The binder covers a patch of loops, strands and a short helical stretch on a DUF2141 domain-containing protein from Glaciecola. This surface mixes nonpolar side chains with asparagines, lysines and an arginine, and the 64-residue minibinder meets it mostly with strands and loops. Nothing here has been tested at the bench: the structures and all changes in binding are model predictions.

Target sequence: MNLFQQLTLGSILVLSATAFTQAAEIQLTVSNIQVAKGSIQIAIFNSEETYNNGKAVVTKSIKVTADKLDVSFPNLIDGEYAIKLLHDENDNGRLDTNLVGMPTEGYGFSNNAGRFGPASYADANFAVVGDTPITINIR

Starting binder: QPPEFEILEEGDIRLWVLRYPKQVMVIATDKDGRFLLMPQIKRPDVSVEEIKRKARESVDDARQ

Modelled complex:
Amino acid sequence: MNLFQQLTLGSILVLSATAFTQAAEIQLTVSNIQVAKGSIQIAIFNSEETYNNGKAVVTKSIKVTADKLDVSFPNLIDGEYAIKLLHDENDNGRLDTNLVGMPTEGYGFSNNAGRFGPASYADANFAVVGDTPITINIR
Amino acid sequence: QPPEFEILEEGDIRLWVLRYPKQVMVIATDKDGRFLLMPQIKRPDVSVEEIKRKARESVDDARQ
């Protein structure tokens, strides 16, 4: 194998490495916020395992002052992600329940998935490559 | 249609298990109702034992 062939193989590996640069950003819009009070808890997951187990890689808490908000999550590696939203209307960090003890917080999932309940990772995941806008409705 | 739900105890963790047709949502709080994790999402046939074990693992990891 001559020098050019070795460089060609090395160049292929180098090009593959550059495809994994970490300059991605999620540009989230949260819409359909029913009550302009409290905070939206936002959690980003980068795998099915972390999503299923509630172990976010990034979180933010954003005060609600309108029926929608915009928030950015920079410095992400390109890949698959999913998002969970939770509306803590009382800003108390505690689970709200109805009179029979059932949880009542508003929530949202990426791709607006979860027709009759919470979304699976299979339905909620989306690709992040560079700047990635996404809109999620609170339910 | 509201989900079926039950409350489980696992040491100092309270688990609010909401069973939907295609997914189970597990909310972990302390005894005062403060969130310990973002909700966990499980397949519909998840056992109570698996719910408790994974919740304890995840809470312990988060506290470190």

Each variant makes one replacement in the binder and is compared with the baseline, the best design up to that point.

Problem: Binder Lys42, on the fourth strand, hydrogen-bonds to target Asn53. What follows from changing lysine 42 to proline?

Solution: Predicted binding is reduced. Proline only grazes target Asn52, and contacts shift elsewhere. Losing the hydrogen bond and constraining the strand may both contribute.

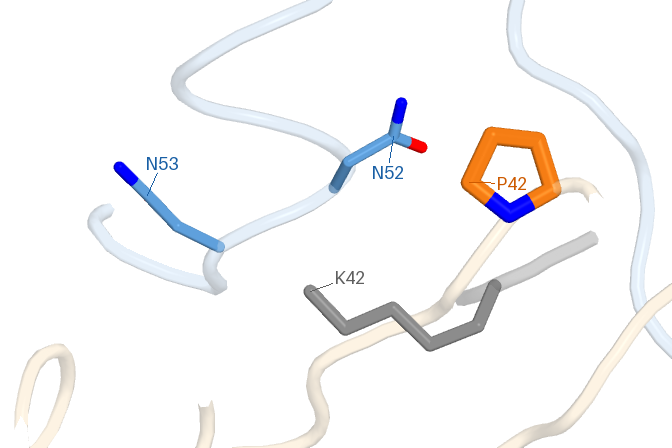
Lysine 42 to proline, with the old side chain gray, the new one orange, and target Asn52 and Asn53 blue. Each close-up shows one of several predicted models, with close polar atoms joined by dashes; the text goes by what most predictions agree on, which may be fewer bonds.

Problem: Binder Asp32 sits in a loop, just brushing target Arg94. How does aspartate 32 to serine fare?

Solution: It scores far below the baseline, and the model cannot place the binder reliably. So faint an original contact does not explain this result.

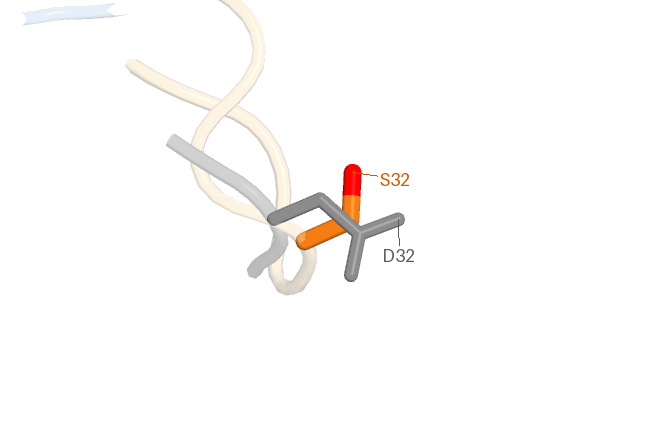
Aspartate 32 to serine, overlaid on the baseline pose, with no target residue near enough to draw.

Problem: Ser58, in the binder's helix, lightly touches target Asn53. What is the effect of serine 58 to tyrosine?

Solution: The variant is a much poorer predicted binder, with no dependable placement on the target. A large ring may not fit where the small serine sits.

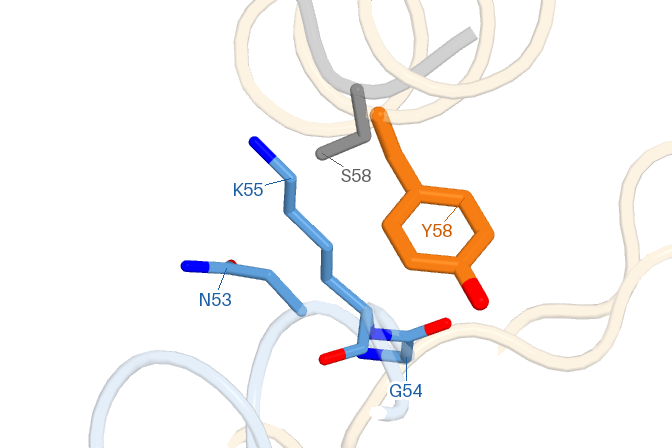
Serine 58 to tyrosine, overlaid on the baseline pose near target Asn53, Gly54 and Lys55.

Problem: The binder's loop residue Phe35 rests against target Leu86, Gly93, Arg94 and Leu95, with a backbone hydrogen bond to Gly93. What does phenylalanine 35 to tyrosine do?

Solution: Predicted binding is improved, and this variant becomes the baseline. Tyrosine keeps the backbone bond and most of the packing while adding hydrogen bonds to target Glu105 and Tyr107. Its hydroxyl probably supplies the gain by reaching polar partners beside a nonpolar site.

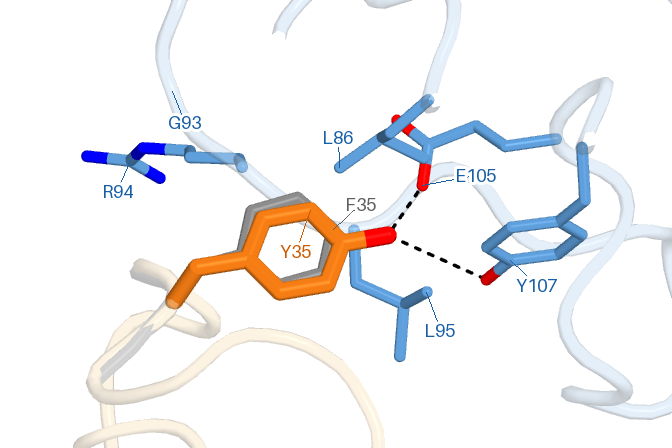
Phenylalanine 35 to tyrosine among target Leu86, Leu95, Glu105 and Tyr107.

Problem: Binder Tyr35 now both packs into that site and hydrogen-bonds to target Glu105 and Tyr107. What happens with tyrosine 35 to leucine?

Solution: The variant scores below the baseline. Leucine keeps only the backbone bond to target Gly93. Hydrophobicity alone seems insufficient without the reach and flat face of a ring.

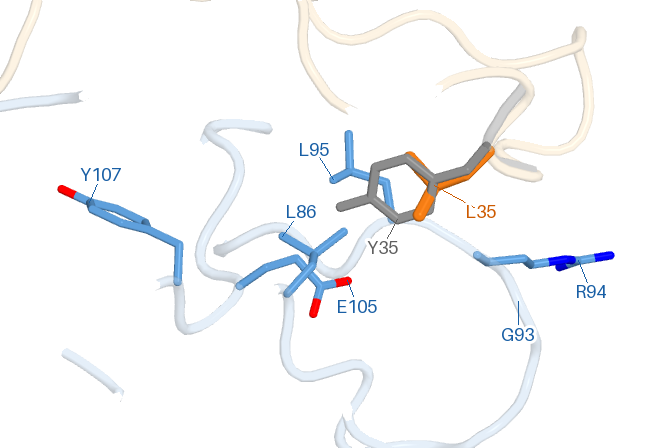
Tyrosine 35 to leucine among target Leu86, Gly93, Glu105 and Tyr107.

Problem: Trp16, on the binder's second strand, lies against target Leu95, Thr97 and Pro103. How does tryptophan 16 to histidine compare?

Solution: Predicted binding is essentially unchanged, so tryptophan stays. Histidine touches only target Leu95, suggesting that the larger ring's extra contacts are dispensable.

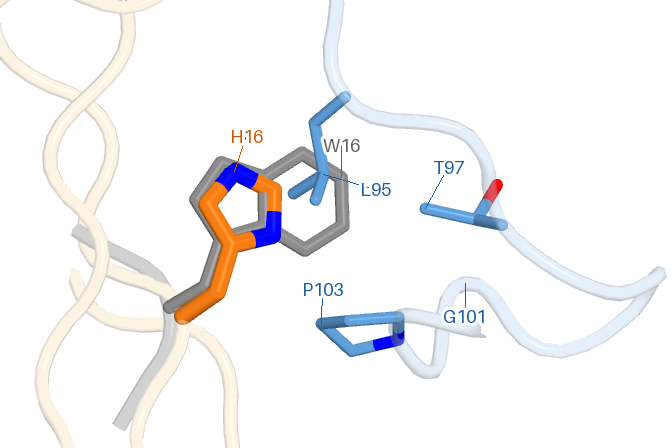
Tryptophan 16 to histidine beside target Leu95, Thr97 and Pro103.

Problem: Ala28, on the binder's third strand, has no consistent contact with the target. What comes of alanine 28 to proline?

Solution: This is a better predicted binder and becomes the baseline, carrying Pro28 along with Tyr35. Proline makes no consistent contact either, so the interface offers no explanation. It might favor a useful local backbone shape.

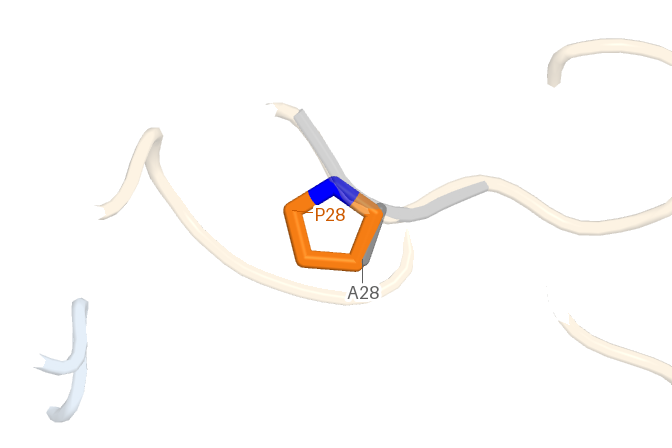
Alanine 28 to proline, with no target residue within drawing range.

Problem: In this baseline, binder Asp32 makes a hydrogen bond involving the backbone with target Arg94. What does aspartate 32 to glutamine bring?

Solution: It scores level with the baseline and is not kept. Glutamine only skims target Arg94, and binder Tyr35 loses its bond to target Tyr107. Negative charge appears unnecessary here, leaving the serine result unexplained.

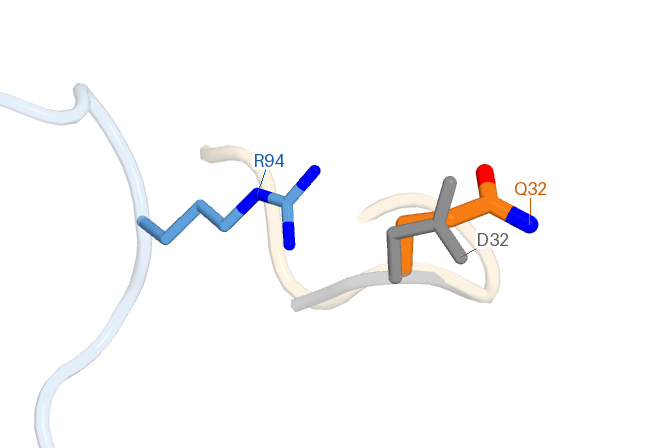
Aspartate 32 to glutamine next to target Arg94.

Problem: Phe5, on the binder's first strand, covers target Gly101, Met102 and Pro103. What results from phenylalanine 5 to tyrosine?

Solution: Predicted binding holds steady, and phenylalanine remains. Tyrosine hydrogen-bonds to the backbone of target Val100 but loses touch with Pro103, while two binder contacts with target Tyr107 lapse. Gains and losses may cancel.

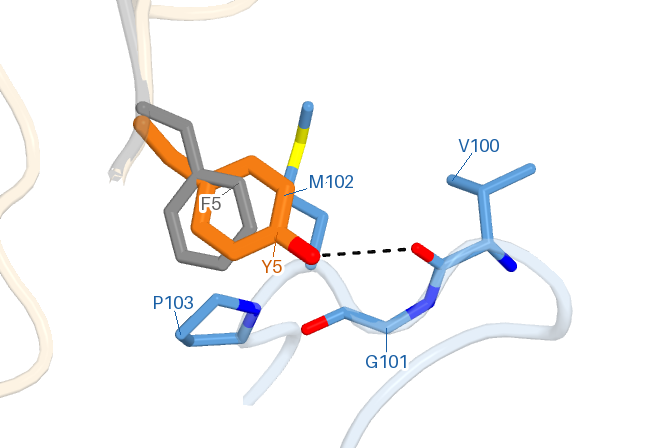
Phenylalanine 5 to tyrosine along target Val100, Gly101, Met102 and Pro103.

Problem: The binder's loop residue Pro39 packs against target Tyr107, and its backbone hydrogen-bonds to target Lys84. How does proline 39 to methionine fare?

Solution: The replacement is predicted to impair binding severely. Methionine gives up both contacts and lies against target Asn53, while binder Met25 also leaves target Tyr107. Proline's rigid ring probably holds this loop in a shape that suits the surface.

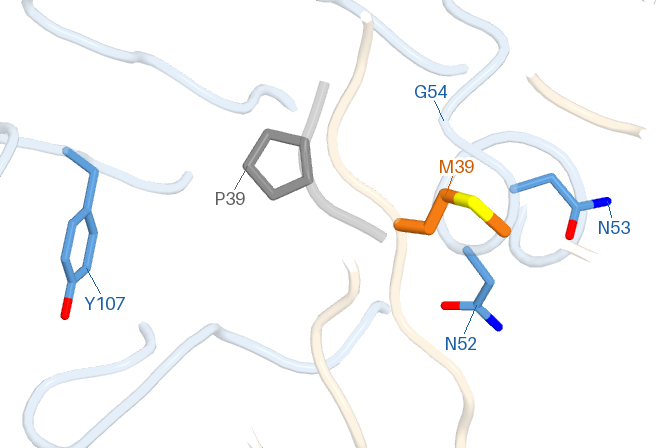
Proline 39 to methionine near target Asn52, Asn53, Gly54 and Tyr107.

Problem: Asp61, in the binder's helix, forms a salt bridge with target Lys55. What is the effect of aspartate 61 to glutamate?

Solution: The two score about equally, so aspartate is retained. Glutamate makes the same salt bridge, and the flexible lysine can presumably accommodate either length of acid.

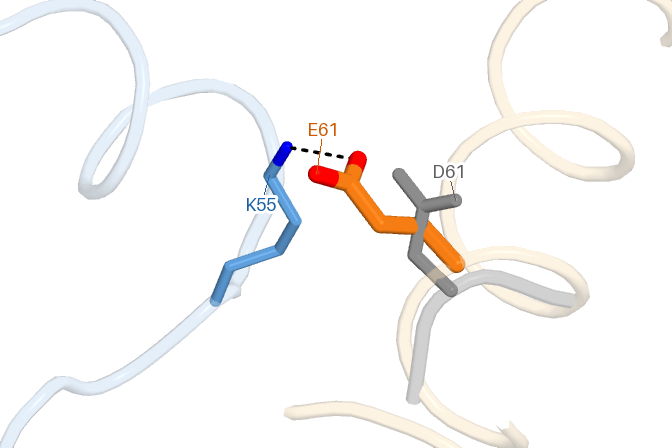
Aspartate 61 to glutamate facing target Lys55.

Problem: Binder Pro39 contacts target Lys84 and Tyr107. What follows from proline 39 to isoleucine, a branched side chain?

Solution: Predicted binding is sharply reduced. The binder shifts on the target, and isoleucine, like methionine, trades both contacts for target Asn53. That two different hydrophobic residues behave alike suggests that proline's geometry is what counts.

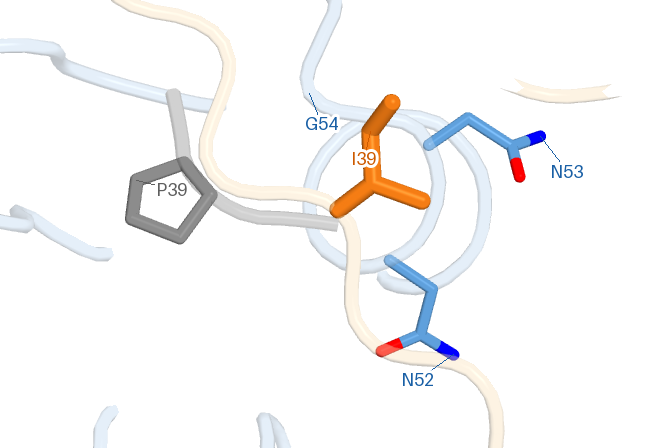
Proline 39 to isoleucine near target Asn52, Asn53 and Gly54, with the baseline binder overlaid on the variant's pose.

Problem: Met25, on the binder's third strand, nestles against target Tyr107 and Pro118. What does methionine 25 to tryptophan do?

Solution: The variant falls far below the baseline in predicted binding. Tryptophan keeps both contacts and reaches target Phe109, but binder Pro39 loses its packing on target Tyr107. The rigid indole may crowd a space that flexible methionine fits.

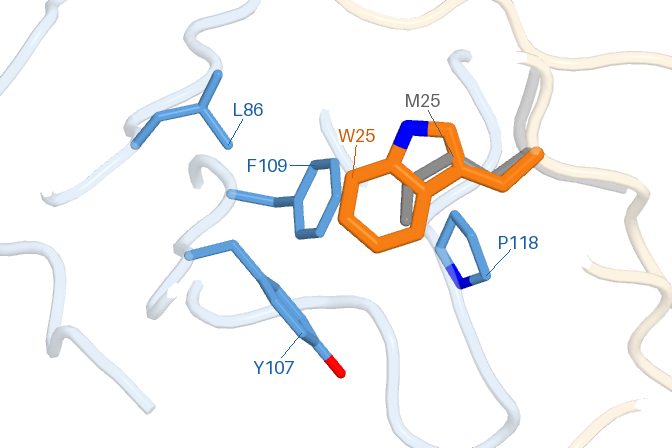
Methionine 25 to tryptophan among target Leu86, Tyr107, Phe109 and Pro118.

Problem: The binder's loop residue Gly33 shares a backbone hydrogen bond with target Leu95. What happens with glycine 33 to glutamate?

Solution: This is a far poorer predicted binder, for which no convincing arrangement emerges. The loop may need backbone angles that glycine adopts easily, or may lack room for a side chain.

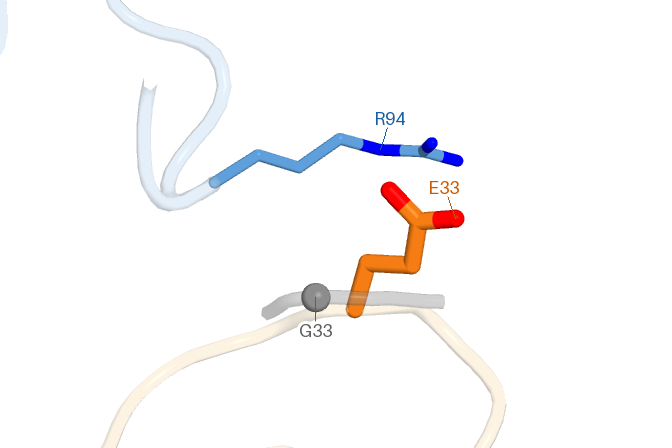
Glycine 33 to glutamate, overlaid on the baseline pose near target Arg94.

Problem: Binder Trp16 spans target Leu95, Thr97 and Pro103. How does tryptophan 16 to aspartate compare?

Solution: It is predicted to impair binding greatly. Aspartate still touches target Leu95 and Pro103, though binder Tyr35 loses its bond to target Tyr107. Since histidine is tolerated with less contact, the likely cost is placing a negative charge against nonpolar residues.

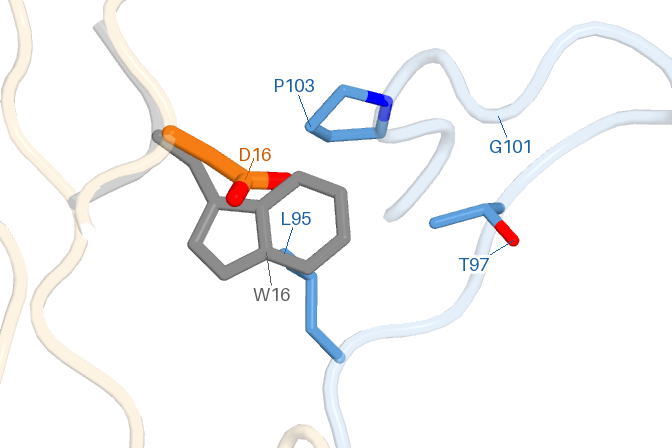
Tryptophan 16 to aspartate beside target Leu95, Thr97 and Pro103.

Problem: Binder Tyr35 lies against target Leu86 and Leu95 and hydrogen-bonds to Gly93, Glu105 and Tyr107. What comes of tyrosine 35 to aspartate?

Solution: The variant scores far below the baseline, and its position on the target becomes uncertain. Like leucine, aspartate lacks the ring. It would also bring a negative charge near target Glu105, which may deepen the loss.

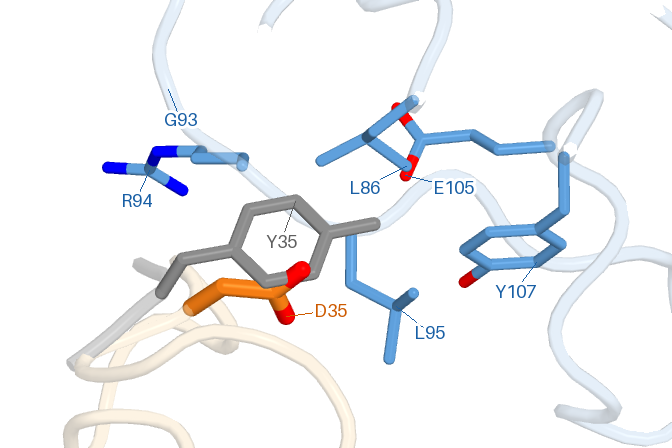
Tyrosine 35 to aspartate, overlaid on the baseline pose among target Leu86, Leu95, Glu105 and Tyr107.

Problem: Leu18, on the binder's second strand, touches target Pro103. What results from leucine 18 to tryptophan?

Solution: Predicted binding is reduced. Tryptophan adds packing on target Leu95 and Met102 and a hydrogen bond to the Gly101 backbone, but binder Phe5 and Trp16 both lose contact with target Pro103. The new ring seems to gain its contacts at its neighbors' expense.

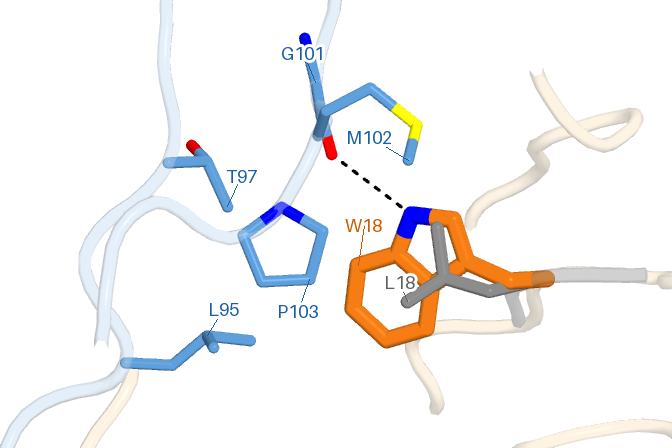
Leucine 18 to tryptophan near target Leu95, Gly101, Met102 and Pro103.

Problem: Binder Phe5 lies over target Gly101, Met102 and Pro103. What does phenylalanine 5 to histidine bring?

Solution: Predicted binding is about the same, and the baseline stands. Histidine packs only on target Met102 and, like tyrosine, hydrogen-bonds to the Val100 backbone. This site appears to accept several kinds of ring.

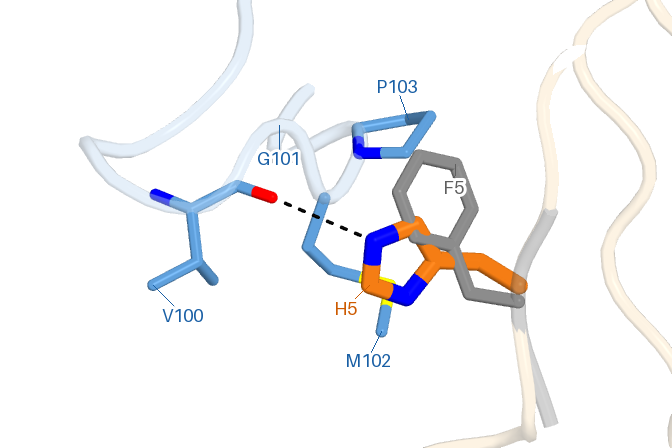
Phenylalanine 5 to histidine along target Val100, Gly101, Met102 and Pro103.

The best design overall combines phenylalanine 35 to tyrosine with alanine 28 to proline. It is a far better predicted binder than the starting design, and its interface is modelled with confidence.

Final binder: QPPEFEILEEGDIRLWVLRYPKQVMVIPTDKDGRYLLMPQIKRPDVSVEEIKRKARESVDDARQ

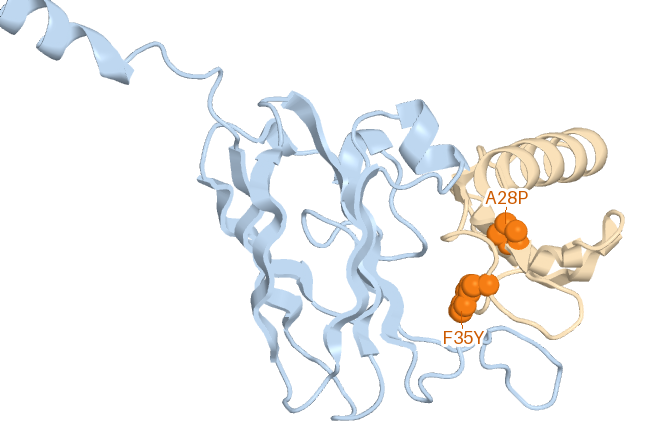
The final complex, with the target pale blue, the binder pale orange, and the side chains that differ from the start as orange spheres.

The predictions favor tyrosine at binder position 35, where a ring can pack against target Leu86 and Leu95 while its hydroxyl reaches Glu105 and Tyr107. They also favor keeping binder Gly33 and Pro39, probably for loop shape, and Pro28, for reasons the contacts do not reveal.

Around target Pro103, Tyr107 and Pro118, fit appears to matter more than bulk: leucine at binder position 18 and methionine at 25 are preferred to tryptophan. Binder position 5 accepts phenylalanine, tyrosine or histidine, and position 16 tryptophan or histidine. On the polar side, the predictions favor binder Lys42 bonding to target Asn53, small Ser58 nearby, and either acid at 61 facing target Lys55. Binder Met38 and Ile41 also make extensive contacts, but neither is varied here.

The replacements to avoid in the binder, according to these predictions, are aspartate at 16 or 35, leucine at 35, proline at 42, serine at 32, anything tried in place of Gly33 or Pro39, and the large rings tried at 18, 25 and 58.